Client: What is the target, and where does the binder sit?

Consultant: It is a bacterial PilZ domain-containing protein. The site spans several strands, their adjoining loops and part of a helix, and our 63-residue minibinder lays two helices across it. All structures and binding changes here are computed predictions, not experimental observations.

Client: Here is the target sequence: MATAFEQNNSPGIKARWPVTILSNRCLIEGESRNITANGILARCKKPLDENETYRIVITLPNRRYVAVTGKVTWSNLDGIDPNGTFSDMAFYFVELPEEDRSLLNQAVSAQLA

And the starting binder: QITISKSMSPDEVANIVVKNHRALNRYLENSDDDYDREYLKLEKNFKDLIKLAKKYYKELEKQ

Backbone model:
């Protein structure tokens, strides 16, 4: 079965890009798993609260950075390490300024090439 | 050059991180060379800022 993230955001690209996720309570490091125009699936070192918003800094391969505001819309608890040290989290982009969108689109396109 | 203190709110810290990444990107829009000396300095400053932010949140988690 396709994940809820994949069903909601088209196929996207499989990219392993570092991410830094910030909220009012924590900073969490992770790595992307899949990236679309409207969202990101990231593997995070600890679970995040669903339906909260986060600032997400994505490190692109060309040494540029994209900062987005995303909302956690789904998590895959079945993918969590039995020790509970990470989880896959889907984020929907609720705020993505035009300059960041342009850089993200360029990086996604370069990866598909 | 940029500092993060315990008196700052988490929202202020997040805003500083976001604002500084955009300064780096904006420099690259106007540069012909991704490896010039000024870019490398700005990139290092941004990476150092992330380290400071990580320390800030690590202390916040202890509260």
């Amino acid at each position: 079965m396709a994940t809820a993230f994949e069903q909601n955001n088209s196929p996207g690209i499989k990219a392993r890009w570092p991410v830094t996720i910030l909220s009012n309570r924590c900073l969490i490091e992770g790595e992307s798993r899949n990236i679309t125009a409207n969202g990101i699936l990231a593997r995070c070192k600890k679970p995040l609260d669903e339906n909260e918003t986060y600032r997400i800094v994505i490190t692109l391969p060309n040494r540029r950075y994209v900062a987005v505001t995303g909302k956690v819309t789904w998590s895959n608890l079945d993918g969590i390490d039995p020790n509970g040290t990470f989880s896959d989290m889907a984020f929907y982009f609720v705020e993505l300024p035009e300059e960041d969108r342009s850089l993200l689109n360029q990086a996604v396109s370069a990866q598909l090439a | 050059q940029i500092t993060i203190s315990k008196s700052m709110s988490p929202d202020e810290v997040a805003n500083i991180v976001v604002k500084n990444h955009r300064a780096l990107n904006r420099y690259l829009e106007n540069s012909d060379d991704d490896y010039d000396r000024e870019y490398l300095k700005l990139e290092k400053n941004f990476k150092d800022l992330i380290k400071l932010a990580k320390k800030y949140y690590k202390e916040l988690e202890k509260q």

The first candidate changes binder Ala53 to Tyr. What happens?

Consultant: Ala53, in the second helix, only grazes target Leu27. The candidate scores far below the start, with no reliable binding pose. There may be too little room for an aromatic ring, so the start remains the working design.

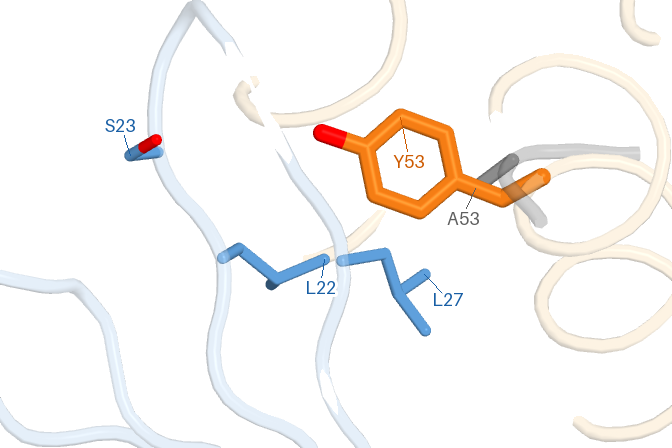
Ala53 to Tyr near target Leu22, Ser23 and Leu27, with the old side chain gray, the new one orange and target residues blue. Here and below, any dashes link polar atoms that lie close in one sampled model; a bond that most other predictions lack is treated as absent in the text.

Client: What about Ile50 to Met?

Consultant: Ile50, on the same helix, has no consistent target contact. This candidate scores above the start and becomes the working design. Met50 packs against target Thr20, probably because its longer, flexible chain reaches where branched isoleucine cannot. That apparently outweighs the loss of backbone hydrogen bonds from binder His21 and Tyr39.

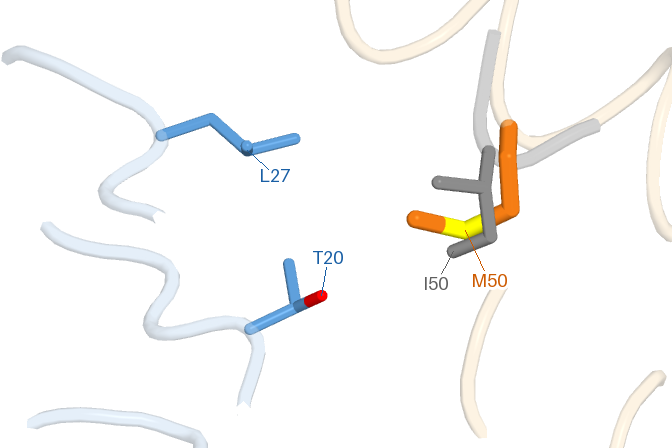
Ile50 to Met, with target Thr20 and Leu27.

Client: And Ala14 to Lys, Leu24 to Ile and Asn25 to Gln together?

Consultant: All lie in the first helix. Ala14 touches target Arg55, Leu24 touches target Tyr65, and Asn25 packs on the target's Arg64 and Leu103 while hydrogen-bonding to its Tyr65 backbone. The combination scores below the working design, and its placement is uncertain. Lysine might repel Arg55, or glutamine might be too long, but the effects cannot be separated.

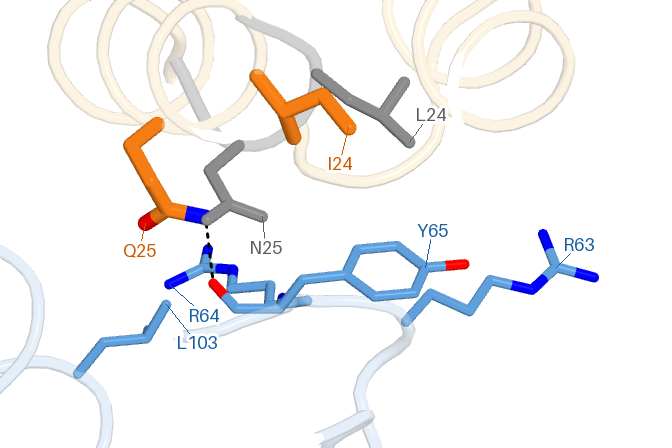
Asn25 to Gln and Leu24 to Ile, with target Arg63, Arg64, Tyr65 and Leu103.

Client: How about Tyr39 to Met, Glu43 to Met and Glu61 to Ala?

Consultant: In the second helix, Tyr39 rests against target Arg63, while Glu43 and Glu61 form salt bridges with target Arg63 and Lys46, respectively. The result scores below the working design and lacks a dependable pose. Removing two acids that face positive charges is a plausible cause, though no single mutation can be blamed.

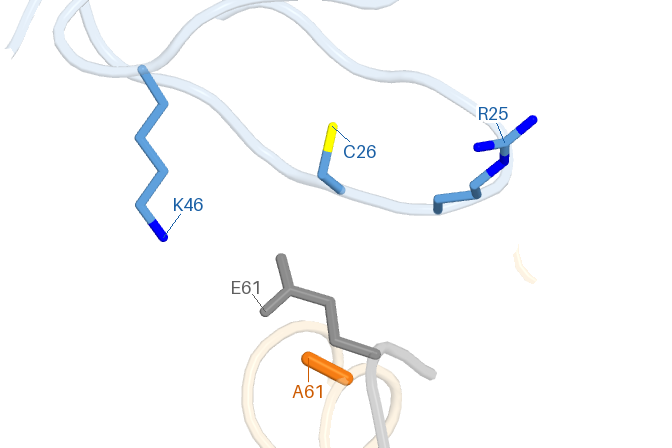
Glu61 to Ala, with target Arg25, Cys26 and Lys46.

Client: What do Asn25 to Ile and Leu60 to Ala do?

Consultant: Asn25 hydrogen-bonds to the target's Tyr65 backbone, and Leu60, near the binder's end, leans on target Arg25. This pair scores far below the working design, with no trustworthy pose. Isoleucine cannot make that side-chain hydrogen bond and alanine offers less packing surface, so either could contribute.

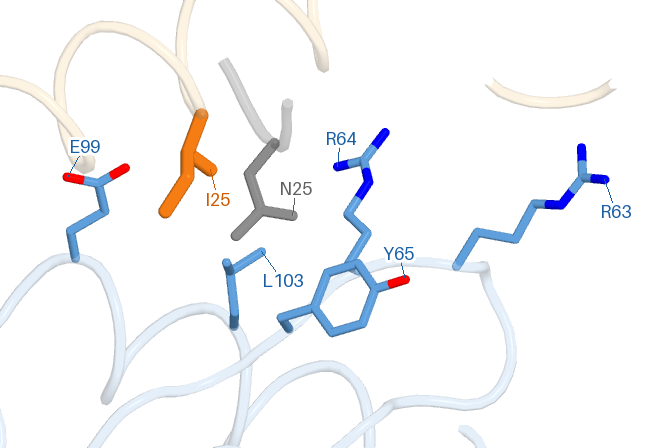
Asn25 to Ile laid onto the earlier design's pose, with target Arg63, Arg64, Tyr65, Glu99 and Leu103.

Client: And Leu60 to Phe alone?

Consultant: This replaces the leucine against target Arg25, and it scores below the working design. Phe60 still packs on that arginine. Elsewhere, binder Val18 and His21 gain contacts while Tyr39 loses its packing on target Arg63. These shifts do not clearly explain the drop.

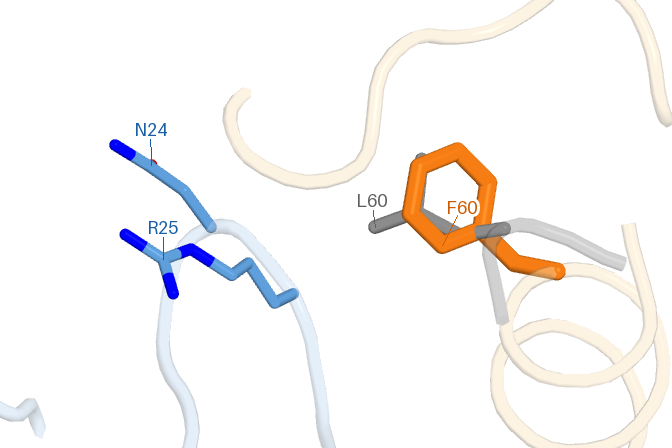
Leu60 to Phe, with target Asn24 and Arg25.

Client: What about His21 to Gln?

Consultant: His21, in the first helix, packs against target Tyr65. The candidate scores level with the working design and is not kept. Gln21 touches the target's Tyr65, Val66 and Ala67, and hydrogen-bonds to its Tyr65 backbone and Asp100. The amide seems to suit this polar spot, but packing lost by binder Tyr39 and Tyr57 may offset that.

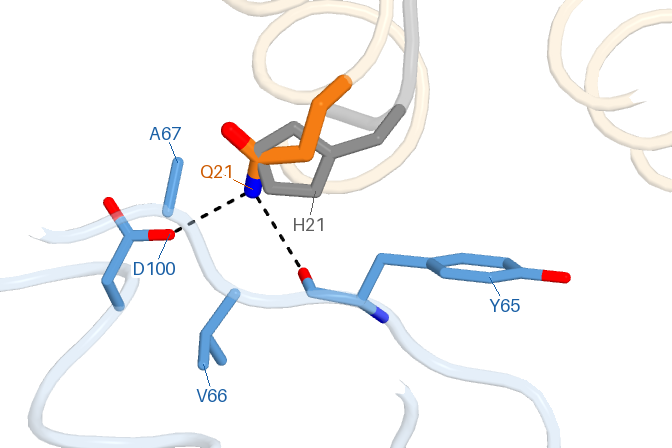
His21 to Gln, with target Tyr65, Val66, Ala67 and Asp100.

Client: Suppose we change Tyr35 to Arg and Tyr39 to Leu?

Consultant: Both tyrosines, one in the connecting loop and one in the second helix, pack on target Arg63. The candidate scores about the same, so the working design stands. Arg35 makes no lasting contact and Leu39 only brushes Arg63. The rings appear dispensable, although contacts regained by binder His21 may compensate.

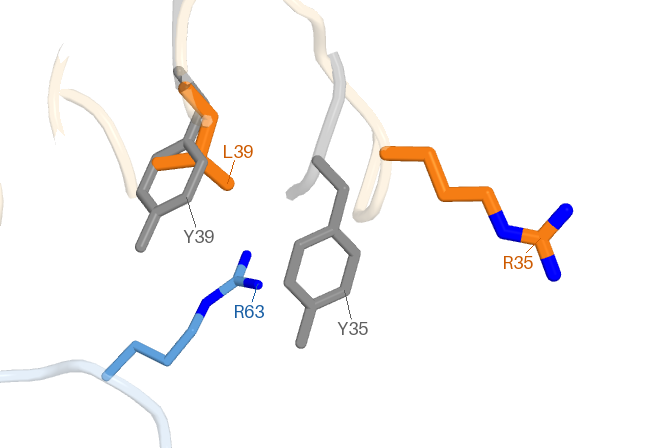
Tyr39 to Leu and Tyr35 to Arg, with target Arg63.

Client: How do Val18 to Tyr and Glu43 to Trp fare?

Consultant: Val18, in the first helix, sits against target Ala67, and Glu43 pairs with target Arg63. Together the mutations score far below the working design, and no convincing pose emerges. Two large rings may crowd the interface, and tryptophan also gives up the salt bridge.

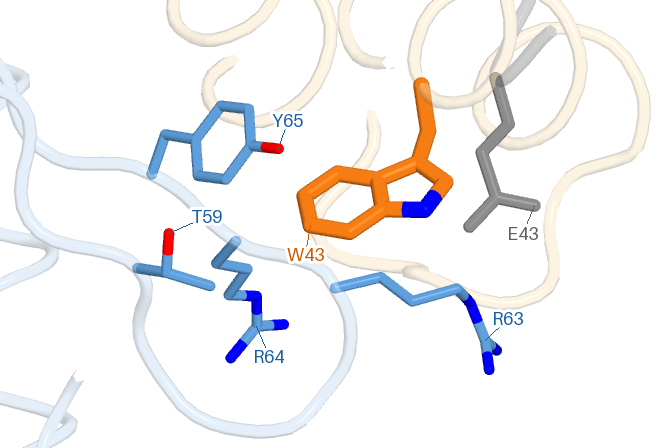
Glu43 to Trp, with target Thr59, Arg63, Arg64 and Tyr65.

Client: And His21 to Asn with Phe46 to Ile?

Consultant: These residues pack on target Tyr65 from different helices. The candidate scores on a par with the working design, which stays. Asn21 keeps the contact, whereas Ile46 has no steady partner, suggesting that the Phe46 ring is not essential here.

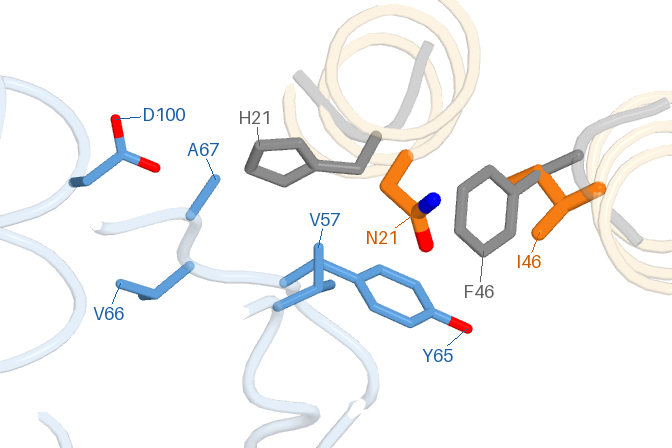
His21 to Asn and Phe46 to Ile, with target Val57, Tyr65, Val66, Ala67 and Asp100.

Client: What comes of Lys6 to Ala, His21 to Gln and Asn25 to Ser?

Consultant: Lys6, in a loop, has no regular target contact. His21 touches target Tyr65, and Asn25 bonds to that residue's backbone. This candidate scores far above the working design and replaces it. Ala6 still makes no stable contact, Gln21 forms the same contacts as in its solo test, and Ser25 hydrogen-bonds to target Asp100. Binder Arg22 and Leu28 gain packing on target Pro97 and Leu103, respectively.

Client: Which mutation is responsible?

Consultant: Gln21 alone makes no difference, so the gain needs at least one of the others. Small, polar serine may let the helix settle closer, which would fit the setbacks with glutamine and isoleucine at position 25, but it is never tested alone.

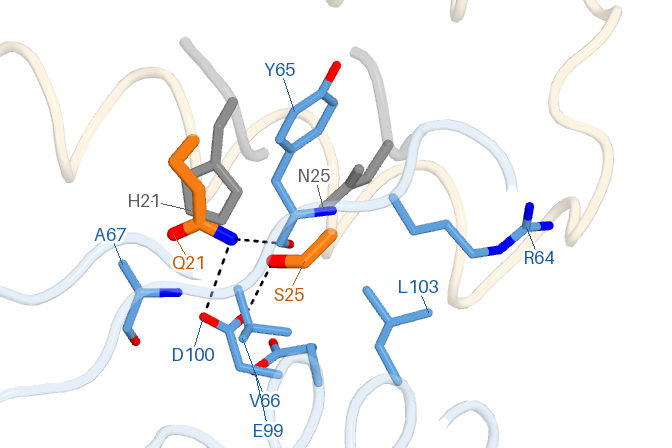
His21 to Gln and Asn25 to Ser, with target Arg64, Tyr65, Val66, Ala67, Glu99, Asp100 and Leu103.

Client: From there, what about Pro10 to His, Arg22 to Met and Leu40 to Ala?

Consultant: Pro10 packs on target Asn24, and Leu40 skims target Arg63. Arg22 forms a salt bridge with the target's Asp100, touches its Pro97 and hydrogen-bonds to its Ala67 backbone. The set scores far below the working design. His10 adds a hydrogen bond to the Asn24 backbone, but neither Met22 nor Ala40 holds a contact. Losing the arginine's network is the likeliest cause, though it is not isolated.

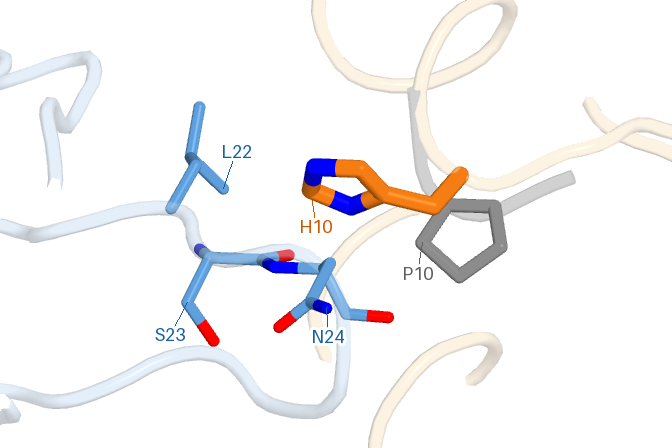
Pro10 to His, with target Leu22, Ser23 and Asn24.

Client: And Lys54 to Arg with Tyr57 to Gly?

Consultant: In the second helix, Lys54 touches the target's Leu27 and pairs with its Glu29. Tyr57 covers the target's Leu22, Arg25, Cys26 and Leu27 and bonds to its Ser23 backbone. The candidate scores roughly even with the working design and is set aside. Arg54 preserves the salt bridge, while Gly57 hardly reaches Leu27. New contacts from binder Pro10, Asp11 and Ser25 may help, but do not fully explain why losing so large a ring is tolerated.

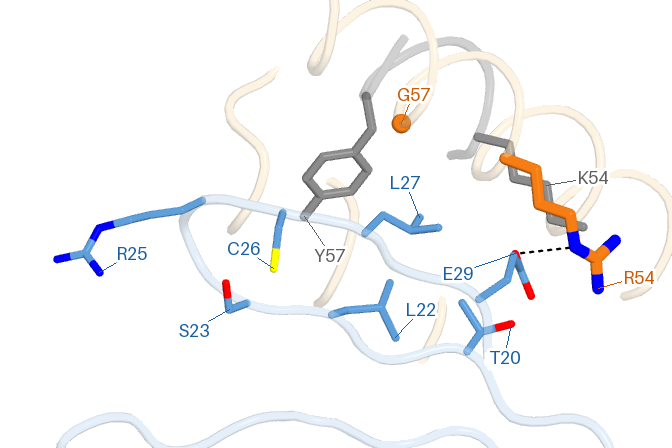
Tyr57 to Gly and Lys54 to Arg, with target Thr20, Leu22, Ser23, Arg25, Cys26, Leu27 and Glu29.

Client: What about Asp11 to Leu, Glu43 to Arg and Glu61 to Phe?

Consultant: Asp11, early in the first helix, has only a marginal contact with target Arg55. Glu43 engages target Arg63 and Tyr65, and Glu61 engages target Cys26 and Lys46. The candidate scores much the same, leaving the working design unchanged. Leu11 grazes target Asn24, Arg43 hydrogen-bonds to the Arg63 backbone while retaining its packing, and Phe61 lies against target Arg25. These contacts may substitute for the two salt bridges, so the acids are not strictly required.

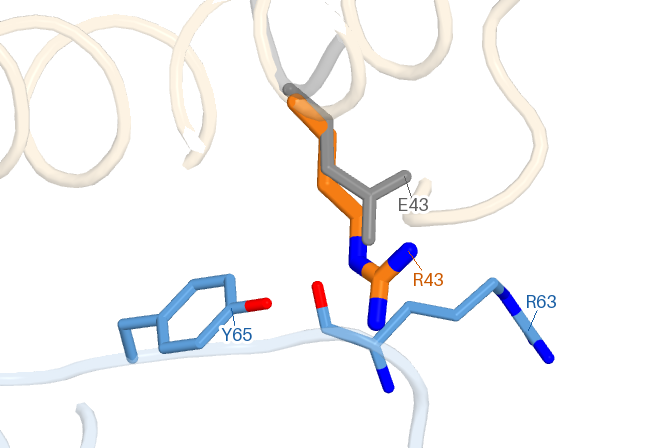
Glu43 to Arg, with target Arg63 and Tyr65.

Client: And Asp11 to Ala by itself?

Consultant: The aspartate's starting salt bridge with target Arg55 has faded to a faint touch in the working design. This candidate scores neither above nor below that design and is not adopted. Ala11 has no persistent contact, and there is probably little here to lose.

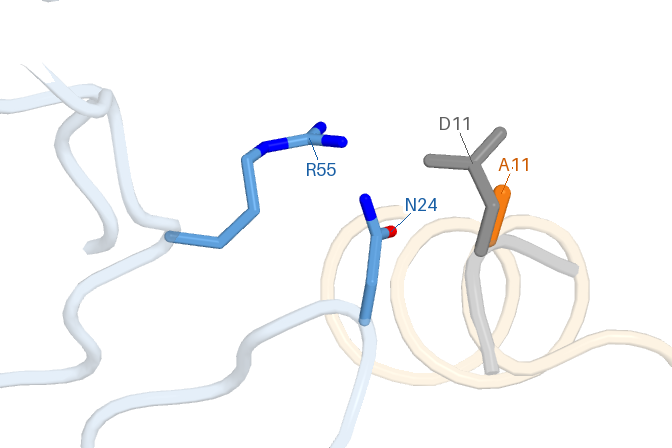
Asp11 to Ala, with target Asn24 and Arg55.

Client: How about Asp34 to Val with Leu60 to Phe?

Consultant: Asp34, in the connecting loop, forms a salt bridge with target Arg64 and hydrogen-bonds to target Arg63 through its own backbone. Leu60 rests on target Arg25. The pair scores above the working design and is carried forward. Val34 keeps the backbone bond and packs on both Arg63 and Arg64, perhaps along their nonpolar stems. Phe60 stays on Arg25, and binder Glu61 gains a hydrogen bond to the target's Leu27 backbone. Phe60 alone scores below an earlier design, which points toward valine, but the background differs, so the credit is uncertain.

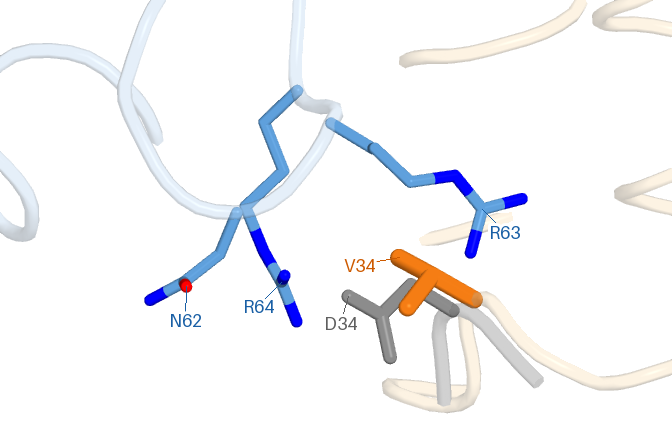
Asp34 to Val, with target Asn62, Arg63 and Arg64.

Client: Which design is best overall?

Consultant: That last one, which scores far above the start and has a confidently predicted interface. It carries Ala6, Gln21, Ser25, Val34, Met50 and Phe60: QITISASMSPDEVANIVVKNQRALSRYLENSDDVYDREYLKLEKNFKDLMKLAKKYYKEFEKQ

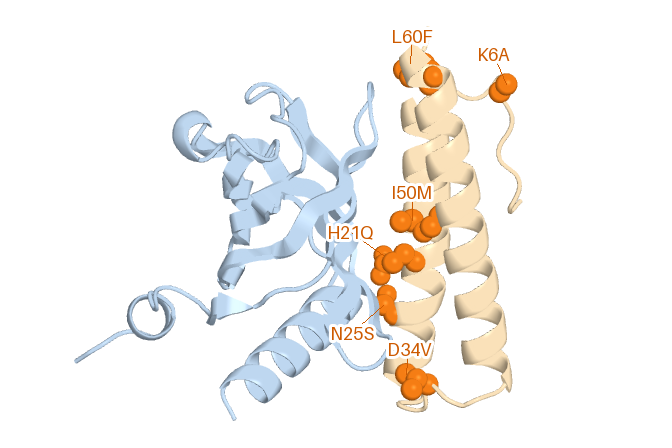
The final complex, with the target pale blue, the binder pale orange and side chains that differ from the start as orange spheres.

Client: So what does this target want from a binder?

Consultant: The predictions favor a polar cluster on the first helix, facing the target's Asp100 and the backbone from Tyr65 to Ala67. That means an amide at binder position 21, arginine at 22 and a small hydrogen-bonding residue at 25. They also favor nonpolar packing: Leu28 against target Leu103, Val34 against target Arg63 and Arg64, and Met50 reaching target Thr20. Only Met50 improves the prediction as a lone mutation.

Binder Glu43, Lys54 and Glu61 complement nearby target charges, and Phe46 and Tyr57 supply packing, yet each can be replaced in some combination without a predicted cost. Position 11 appears permissive. The predictions argue against tyrosine at 53 and, less certainly because those mutations come in groups, against larger side chains at 25, paired bulky rings at 18 and 43, and removing Arg22.